The target is a type III secretion protein from Limnobacter.

Target sequence: MDSIDKDLRSILQIRKMRADSLSRAARAREMERNSMAKDVVDKVQALTATEIQVRQLQQERLGELVSGQFVKIDRVEAFSKMQLRGVQQIMDANRDIELAQKRLESSNERLEESMQIAKVAEKKKIAIEEVIEWRKN

Starting minibinder: MDKKLIEFLKKVTRRRKKEFLEEFDEFLKEFKKKFKKQPKSKKEKKKFKKILKKLRKLKKDFKEFLKDLEAYAKKLKKGKKKK

In silico complex, binder last:
């Protein structure tokens, strides 16, 4: 219980608290990244659903619109409005994927930085633990 | 990136380019052909021009979507090669 061993254990406690805090911060960053990765998948699924709807409307309507003796211009107009809205929704969904991907890329960078900082703090803690253990001999 | 996402984007681009654009072009051809031959009012004739413009915009917008989707798929491929 000399003065040096007391000082080393105080340093160890500070480094342990810091290492634990940084580890929790890195886990929080990982949860953020996982949420943003899920958001990218959700946006791709939304694009898929919208694309299927636009395709189904085209397949159901195009032949029908020109199948009769006369073209019913009001029905073609209604179709054009619905399809234009659908294509706009596809373009918006594609833009949402791009934004979600950018957020994921940013969160990966933050996670990587946080993990490196936690790794350094853990190494500093282990270094003090090894000094304390070495002094017992 | 998710390998499933890349393959989905490639499949959608290839399938939609062939199916939508070809089918739509045939529709436009038949629509113009039949409407020119059928009896029509002045009001319907004005609507035809307006609707034809909207249908051409629809095709243009969908072409732009396919270009954007292809560009996005290429970015994912480059990221995969770099690791």
């Amino acid at each position: 219980m000399d003065s040096i061993d007391k000082d080393l254990r105080s340093i160890l406690q500070i480094r342990k608290m810091r290492a634990d805090s940084l580890s929790r911060a890195a886990r929080a960053r990982e949860m953020e990244r996982n949420s943003m990765a899920k958001d990218v998948v959700d946006k791709v699924q939304a694009l898929t659903a919208t694309e299927i709807q636009v395709r189904q409307l085209q397949q159901e309507r195009l032949g029908e619109l020109v199948s009769g003796q006369f073209v019913k211009i009001d029905r073609v107009e209604a179709f054009s409005k619905m399809q234009l809205r659908g294509v706009q929704q596809i373009m918006d969904a594609n833009r949402d994927i791009e934004l979600a991907q950018k957020r994921l890329e940013s969160s990966n960078e933050r996670l990587e930085e946080s993990m490196q900082i936690a790794k350094v703090a853990e190494k500093k803690k282990i270094a003090i633990e090894e000094v304390i253990e070495w002094r017992k001999n | 990136m998710d390998k499933k996402l890349i393959e989905f984007l490639k499949k959608v681009t290839r399938r939609r380019k062939k199916e939508f654009l070809e089918e739509f072009d045939e529709f436009l051809k038949e629509f113009k052909k039949k409407f020119k031959k059928q009896p029509k009012s002045k009001k319907e004739k004005k609507k035809f021009k307006k609707i034809l413009k909207k249908l051409r915009k629809l095709k243009k917008d969908f072409k732009e979507f396919l270009k954007d989707l292809e560009a996005y798929a290429k970015k994912l491929k480059k990221g995969k090669k770099k690791k």

All structures and outcomes here were computed, so each verdict reflects a predicted interface and not a measured affinity.

The first variant made two changes in the binder's first helix, Phe8→Glu and Arg16→Gln. Phe8 had rested on the target's Val44, and Arg16 had formed a salt bridge with its Glu51. Predicted affinity was lower, and the starting design remained the parent. Glu8 only grazed Val44, while Gln16 hydrogen-bonded to target Glu51 and Asn94. Giving up either the hydrophobic contact or the charge pair could explain the drop.

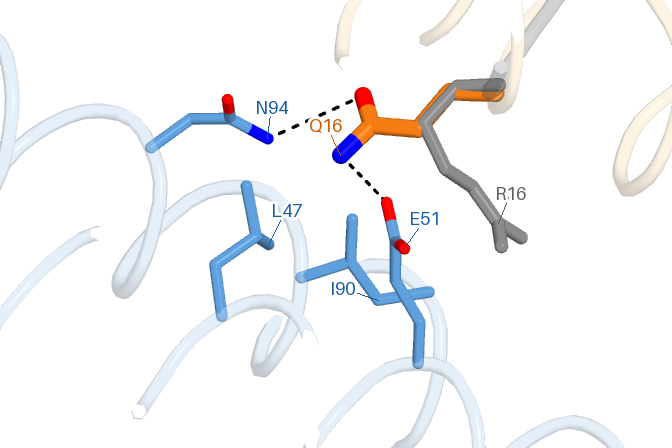
Arg16→Gln near target Glu51 and Asn94, with the old side chain overlaid in gray, the new one in orange and target residues in blue. In every panel, a dashed line is a polar contact in that particular model; the discussion ignores those that don't recur across predictions.

Phe31→Leu altered a first-helix residue that lay against the target's Val71, Ile73 and Val76. The change was expected to help, and this variant became the parent. Leucine kept Val71 and Val76 and exchanged Ile73 for target Leu65, while binder Phe35 also reached Val71. A smaller, branched side chain may fit this aliphatic patch better than a flat ring.

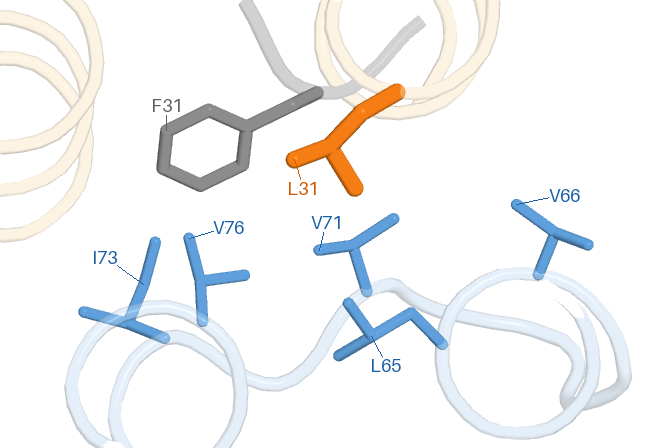
Phe31→Leu among target Leu65, Val71, Ile73 and Val76.

Phe20→Val and Leu58→Gln changed one residue in each helix. Phe20 had touched the target's Val54, Arg55, Gln58 and Val87, and binder Leu58 its Gln83, Leu84 and Val87. Predicted affinity was much lower, and the pair was dropped. Val20 made no lasting contact and the binder shifted. The new glutamine hydrogen-bonded to target Ser80 but left Val87, so lost hydrophobic packing was a likely cause.

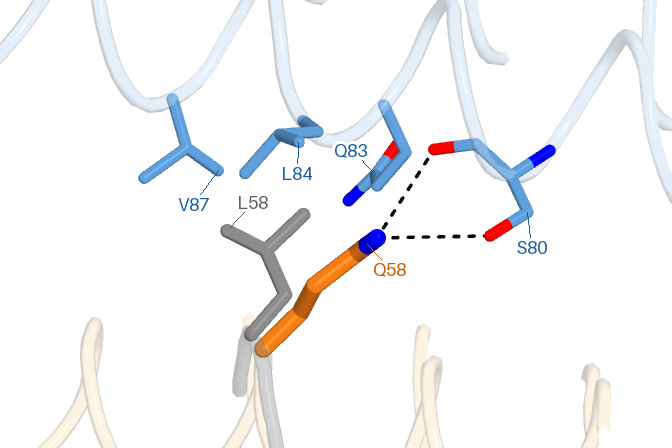
Leu58→Gln beside target Ser80, Gln83, Leu84 and Val87.

Glu19→Asn came with Tyr72→Met. In the first helix, Glu19 had paired with the target's Arg55; in the second, Tyr72 had no regular partner. Together the changes were expected to hurt, so the parent stood. Asn19 lost the salt bridge, Met72 reached target Ile97, and binder Lys17 lost its bridge to target Glu51. Neither change could be singled out.

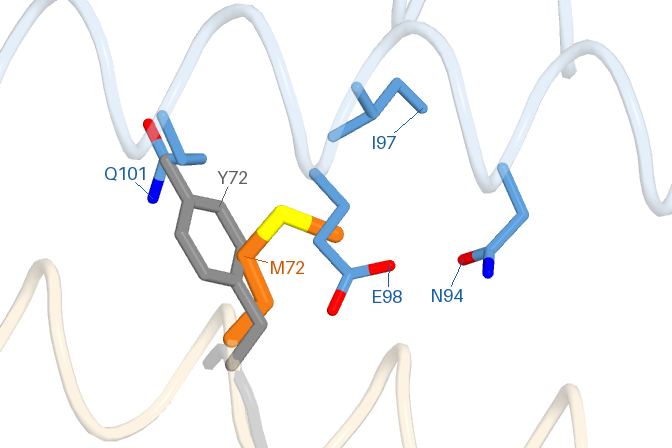
Tyr72→Met near target Ile97, with the old binder overlaid on the new pose.

Phe20→Val was then tried alone, removing the ring that spanned target Val54, Arg55, Gln58 and Val87. Predicted affinity fell below the parent's, and phenylalanine stayed. Again valine found no stable contact and the binder moved, with its Ile6, Leu9 and Thr13 losing contacts. Valine was probably too short to anchor this site. The milder loss suggested that Leu58→Gln had added to the earlier damage.

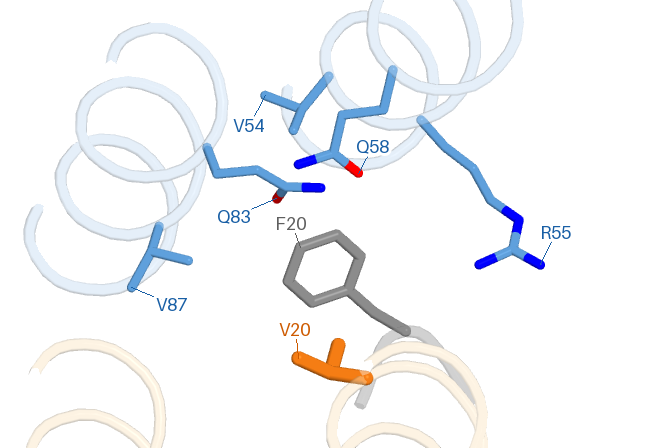
Phe20→Val facing target Val54, Arg55, Gln58 and Val87.

Glu44→Asp shortened a second-helix side chain that leaned on the target's Ile73. Predicted affinity was essentially unchanged, and the parent was retained. Aspartate still touched Ile73 and carried the same charge, so the extra methylene apparently mattered little.

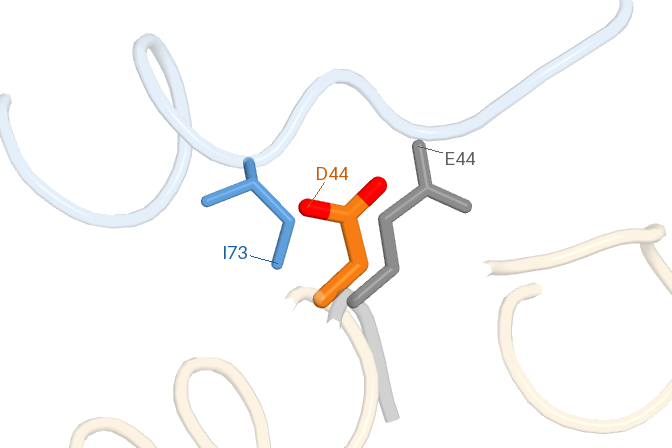
Glu44→Asp next to target Ile73.

The next variant combined Phe27→Tyr in the first helix with Lys54→His in the second. Phe27 had nestled among target Gln58, Leu62, Leu65 and Phe79, whereas Lys54 had only brushed target Ser80. The pair was expected to hurt badly and was discarded. Tyr27 kept only Leu62, and His54 had no consistent contact. A hydroxyl may be hard to accommodate in this largely nonpolar pocket, though neither change was tested alone.

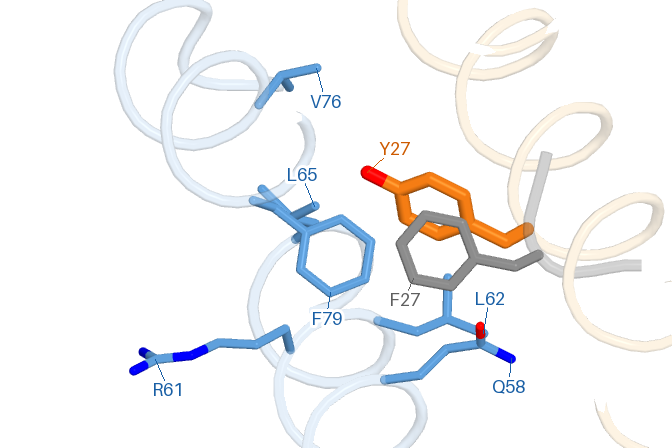
Phe27→Tyr with target Gln58, Leu62, Leu65 and Phe79.

Thr13→Ser and Glu23→Asp trimmed two first-helix residues. Thr13 had contacted the target's Leu47, and Glu23 had formed a salt bridge with its Arg55. Predicted affinity was higher, and both changes passed into the new parent. Ser13 hydrogen-bonded to target Glu51, Asp23 kept the bridge, and binder Phe48 and Leu55 gained contacts with target Val76 and Gln83, respectively. The new hydrogen bond or closer seating may have contributed, but the credit belonged to the pair.

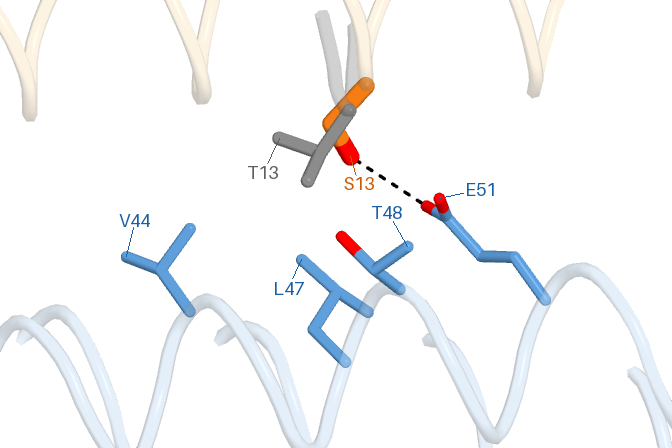
Thr13→Ser near target Leu47 and Glu51.

Phe24→Tyr added a hydroxyl to a first-helix ring lying against the target's Gln83. This lowered predicted affinity and was not kept. Tyrosine still met Gln83, but binder Leu55 no longer did, and binder Lys17 lost its packing against target Glu51. The hydroxyl may have disturbed the surrounding fit.

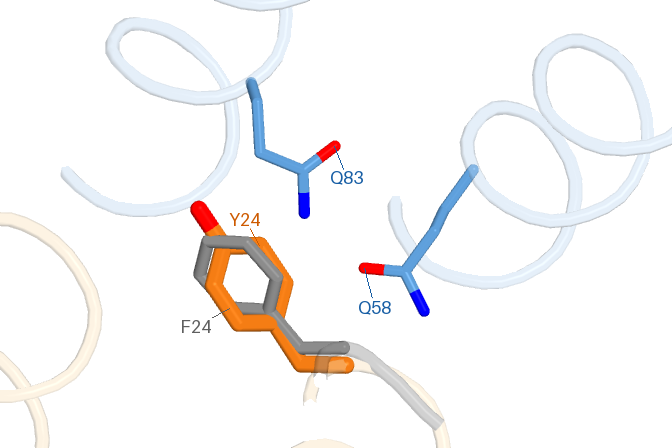
Phe24→Tyr with target Gln58 and Gln83.

Phe24→Tyr was next paired with Leu58→Gln. Both original residues had touched target Gln83, and the leucine also its Leu84 and Val87. Predicted affinity was far lower, leaving the parent in place. Tyr24 held its contact, but the glutamine again lost Val87. Since the drop exceeded that for tyrosine alone, nonpolar contact from binder position 58 seemed to matter.

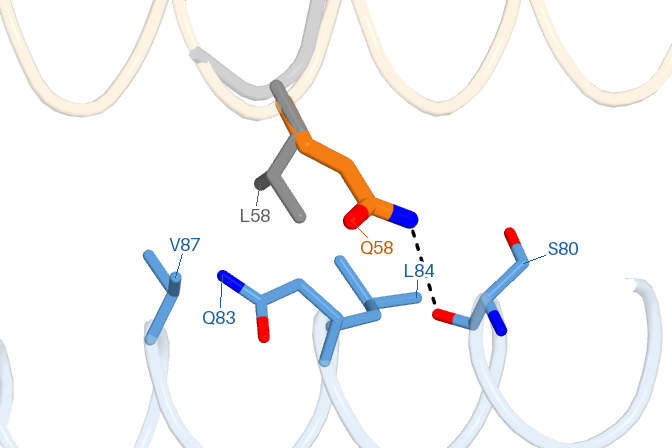
Leu58→Gln opposite target Gln83, Leu84 and Val87.

Ile6→Leu reshaped a residue early in the first helix that sat on the target's Val40 and Val41. It was expected neither to help nor to hurt, and isoleucine stayed. Leu6 kept Val40 while binder Met1 picked up Val41, perhaps compensating.

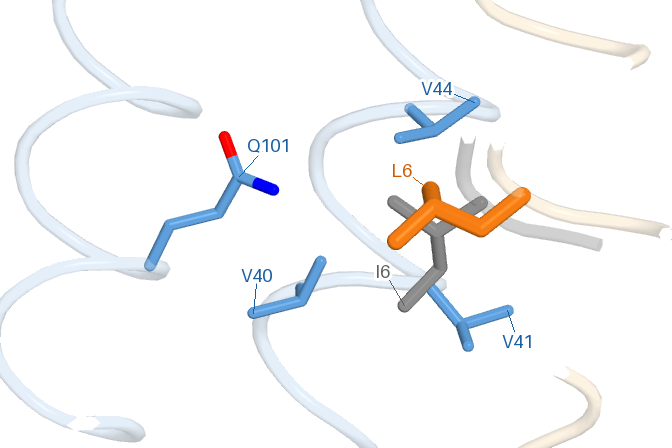
Ile6→Leu beside target Val40 and Val41.

Leu69→Met changed a second-helix residue that skimmed the target's Asn94 and Glu98. With predicted affinity about level, the parent carried on. Methionine settled against Asn94, but contact with this polar residue at the edge of the interface seemed to add little.

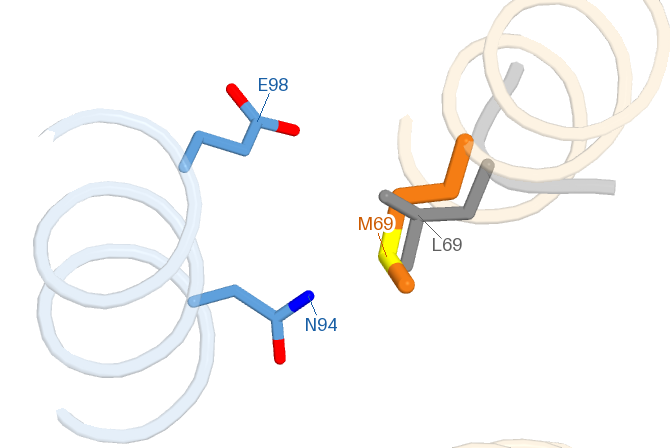
Leu69→Met near target Asn94 and Glu98.

Another variant joined Phe24→Tyr to Asp68→His. Phe24 had rested on target Gln83, while Asp68, in the second helix, had no persistent contact. The combination was expected to hurt and was set aside. Tyr24 kept Gln83, and His68 came just within reach of target Glu98. The result resembled that of tyrosine alone, suggesting that histidine offered no rescue.

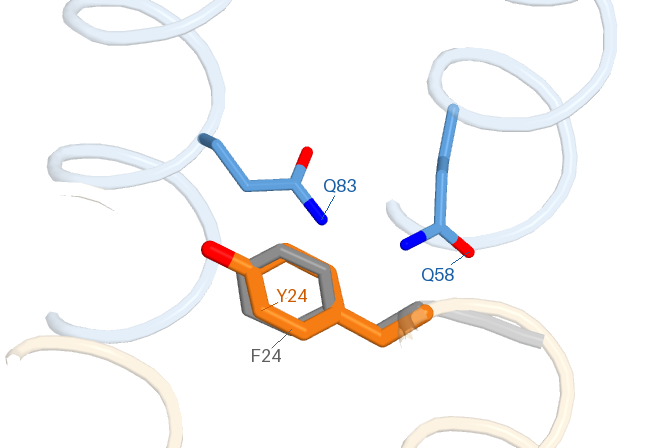
Phe24→Tyr alongside target Gln58 and Gln83.

Glu19→Gln neutralized a first-helix partner of the target's Arg55. Predicted affinity held roughly steady, and the change was not adopted. Gln19 made only glancing contact with Arg55. The salt bridge appeared dispensable, perhaps because binder Asp23 also paired with that arginine, so its loss alone probably did not explain the earlier result for Glu19→Asn with Tyr72→Met.

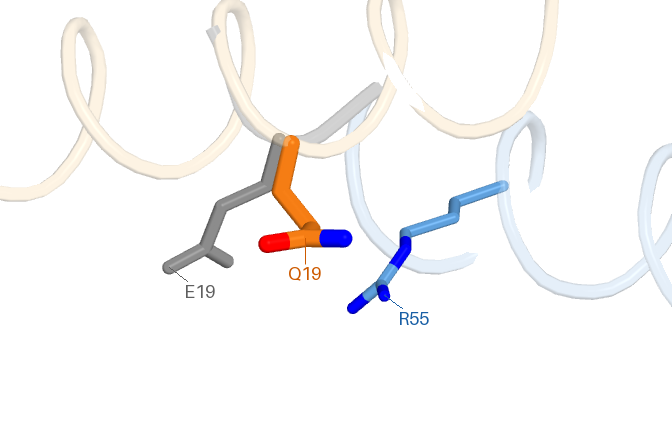
Glu19→Gln next to target Arg55.

Leu58→Glu placed a charge where the second helix met target Gln83, Leu84 and Val87. The variant had lower predicted affinity, so leucine remained. Glutamate retained only Leu84. Like glutamine, it failed to cover Val87, consistent with a site that prefers a hydrophobic side chain.

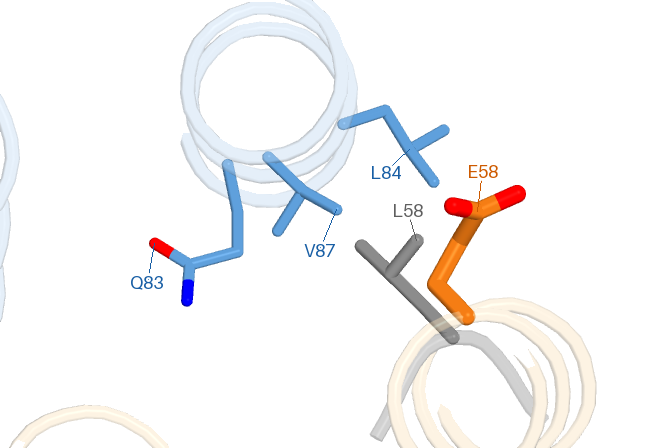
Leu58→Glu facing target Gln83, Leu84 and Val87.

Leu9→Tyr and Ser13→Arg enlarged two first-helix residues. Leu9 had touched the target's Val44, and Ser13 had hydrogen-bonded to its Glu51. Predicted affinity dropped steeply, and the parent stayed. Tyr9 kept Val44, but Arg13 left Glu51 to lie against target Leu47 and Ile97 and form a salt bridge with target Glu98. Binder Ile6 and Lys10 lost their contacts, suggesting that the added bulk displaced this end of the helix.

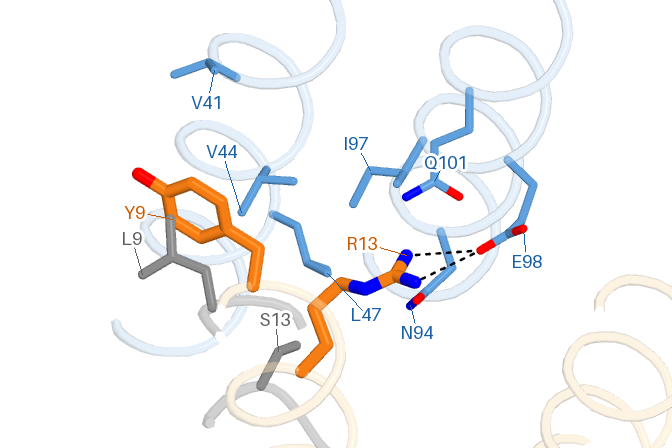
Leu9→Tyr and Ser13→Arg among target Val44, Leu47, Ile97 and Glu98.

Leu9→Tyr was also made by itself, at the same contact with target Val44. Predicted affinity was comparable to the parent's, and leucine was retained. Tyrosine preserved that contact, although binder Ile6 lost target Val40. This tolerance pointed to Arg13, alone or together with Tyr9, as the source of the preceding loss.

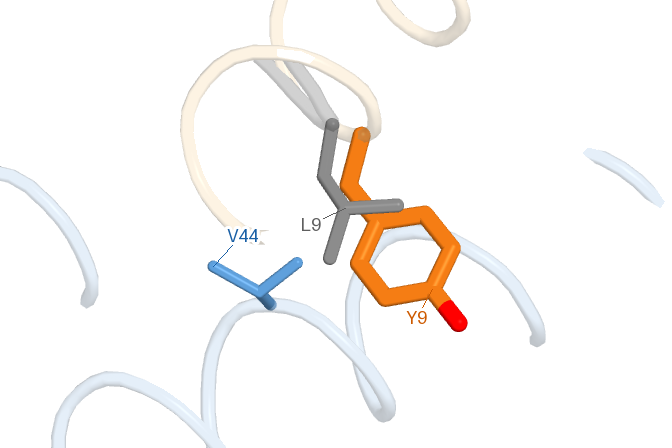
Leu9→Tyr against target Val44.

The best design carried Thr13→Ser, Glu23→Asp and Phe31→Leu, with a confidently modelled interface and higher predicted affinity than the start.

Final sequence: MDKKLIEFLKKVSRRRKKEFLEDFDEFLKELKKKFKKQPKSKKEKKKFKKILKKLRKLKKDFKEFLKDLEAYAKKLKKGKKKK

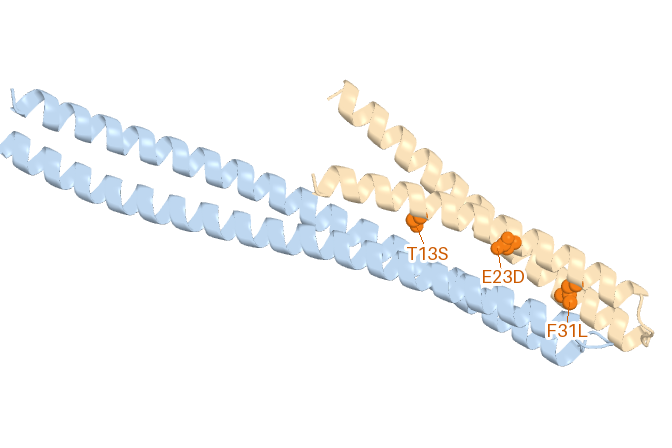
The final complex, with the target in pale blue, the binder in pale orange and side chains that differ from the start as orange spheres.

Overall, the predictions favored two helices laying a long hydrophobic face along the target. Binder position 20 called for a large side chain such as phenylalanine to span target Val54 to Val87, and position 58 for leucine against target Leu84 and Val87. Leucine was preferred to phenylalanine at binder position 31, and phenylalanine to tyrosine at 24 and probably at 27. Around this core, the best model met target Glu51 with binder Ser13, Arg16 and Lys17, and target Arg55 with binder Asp23, though their separate contributions were not isolated. Binder positions 6, 9, 19, 44 and 69 each tolerated the single change tried. The predictions argued against shrinking position 20, making 58 polar or charged, adding hydroxyls to the core rings and, most likely, putting bulky arginine at 13, even where such changes brought new polar contacts.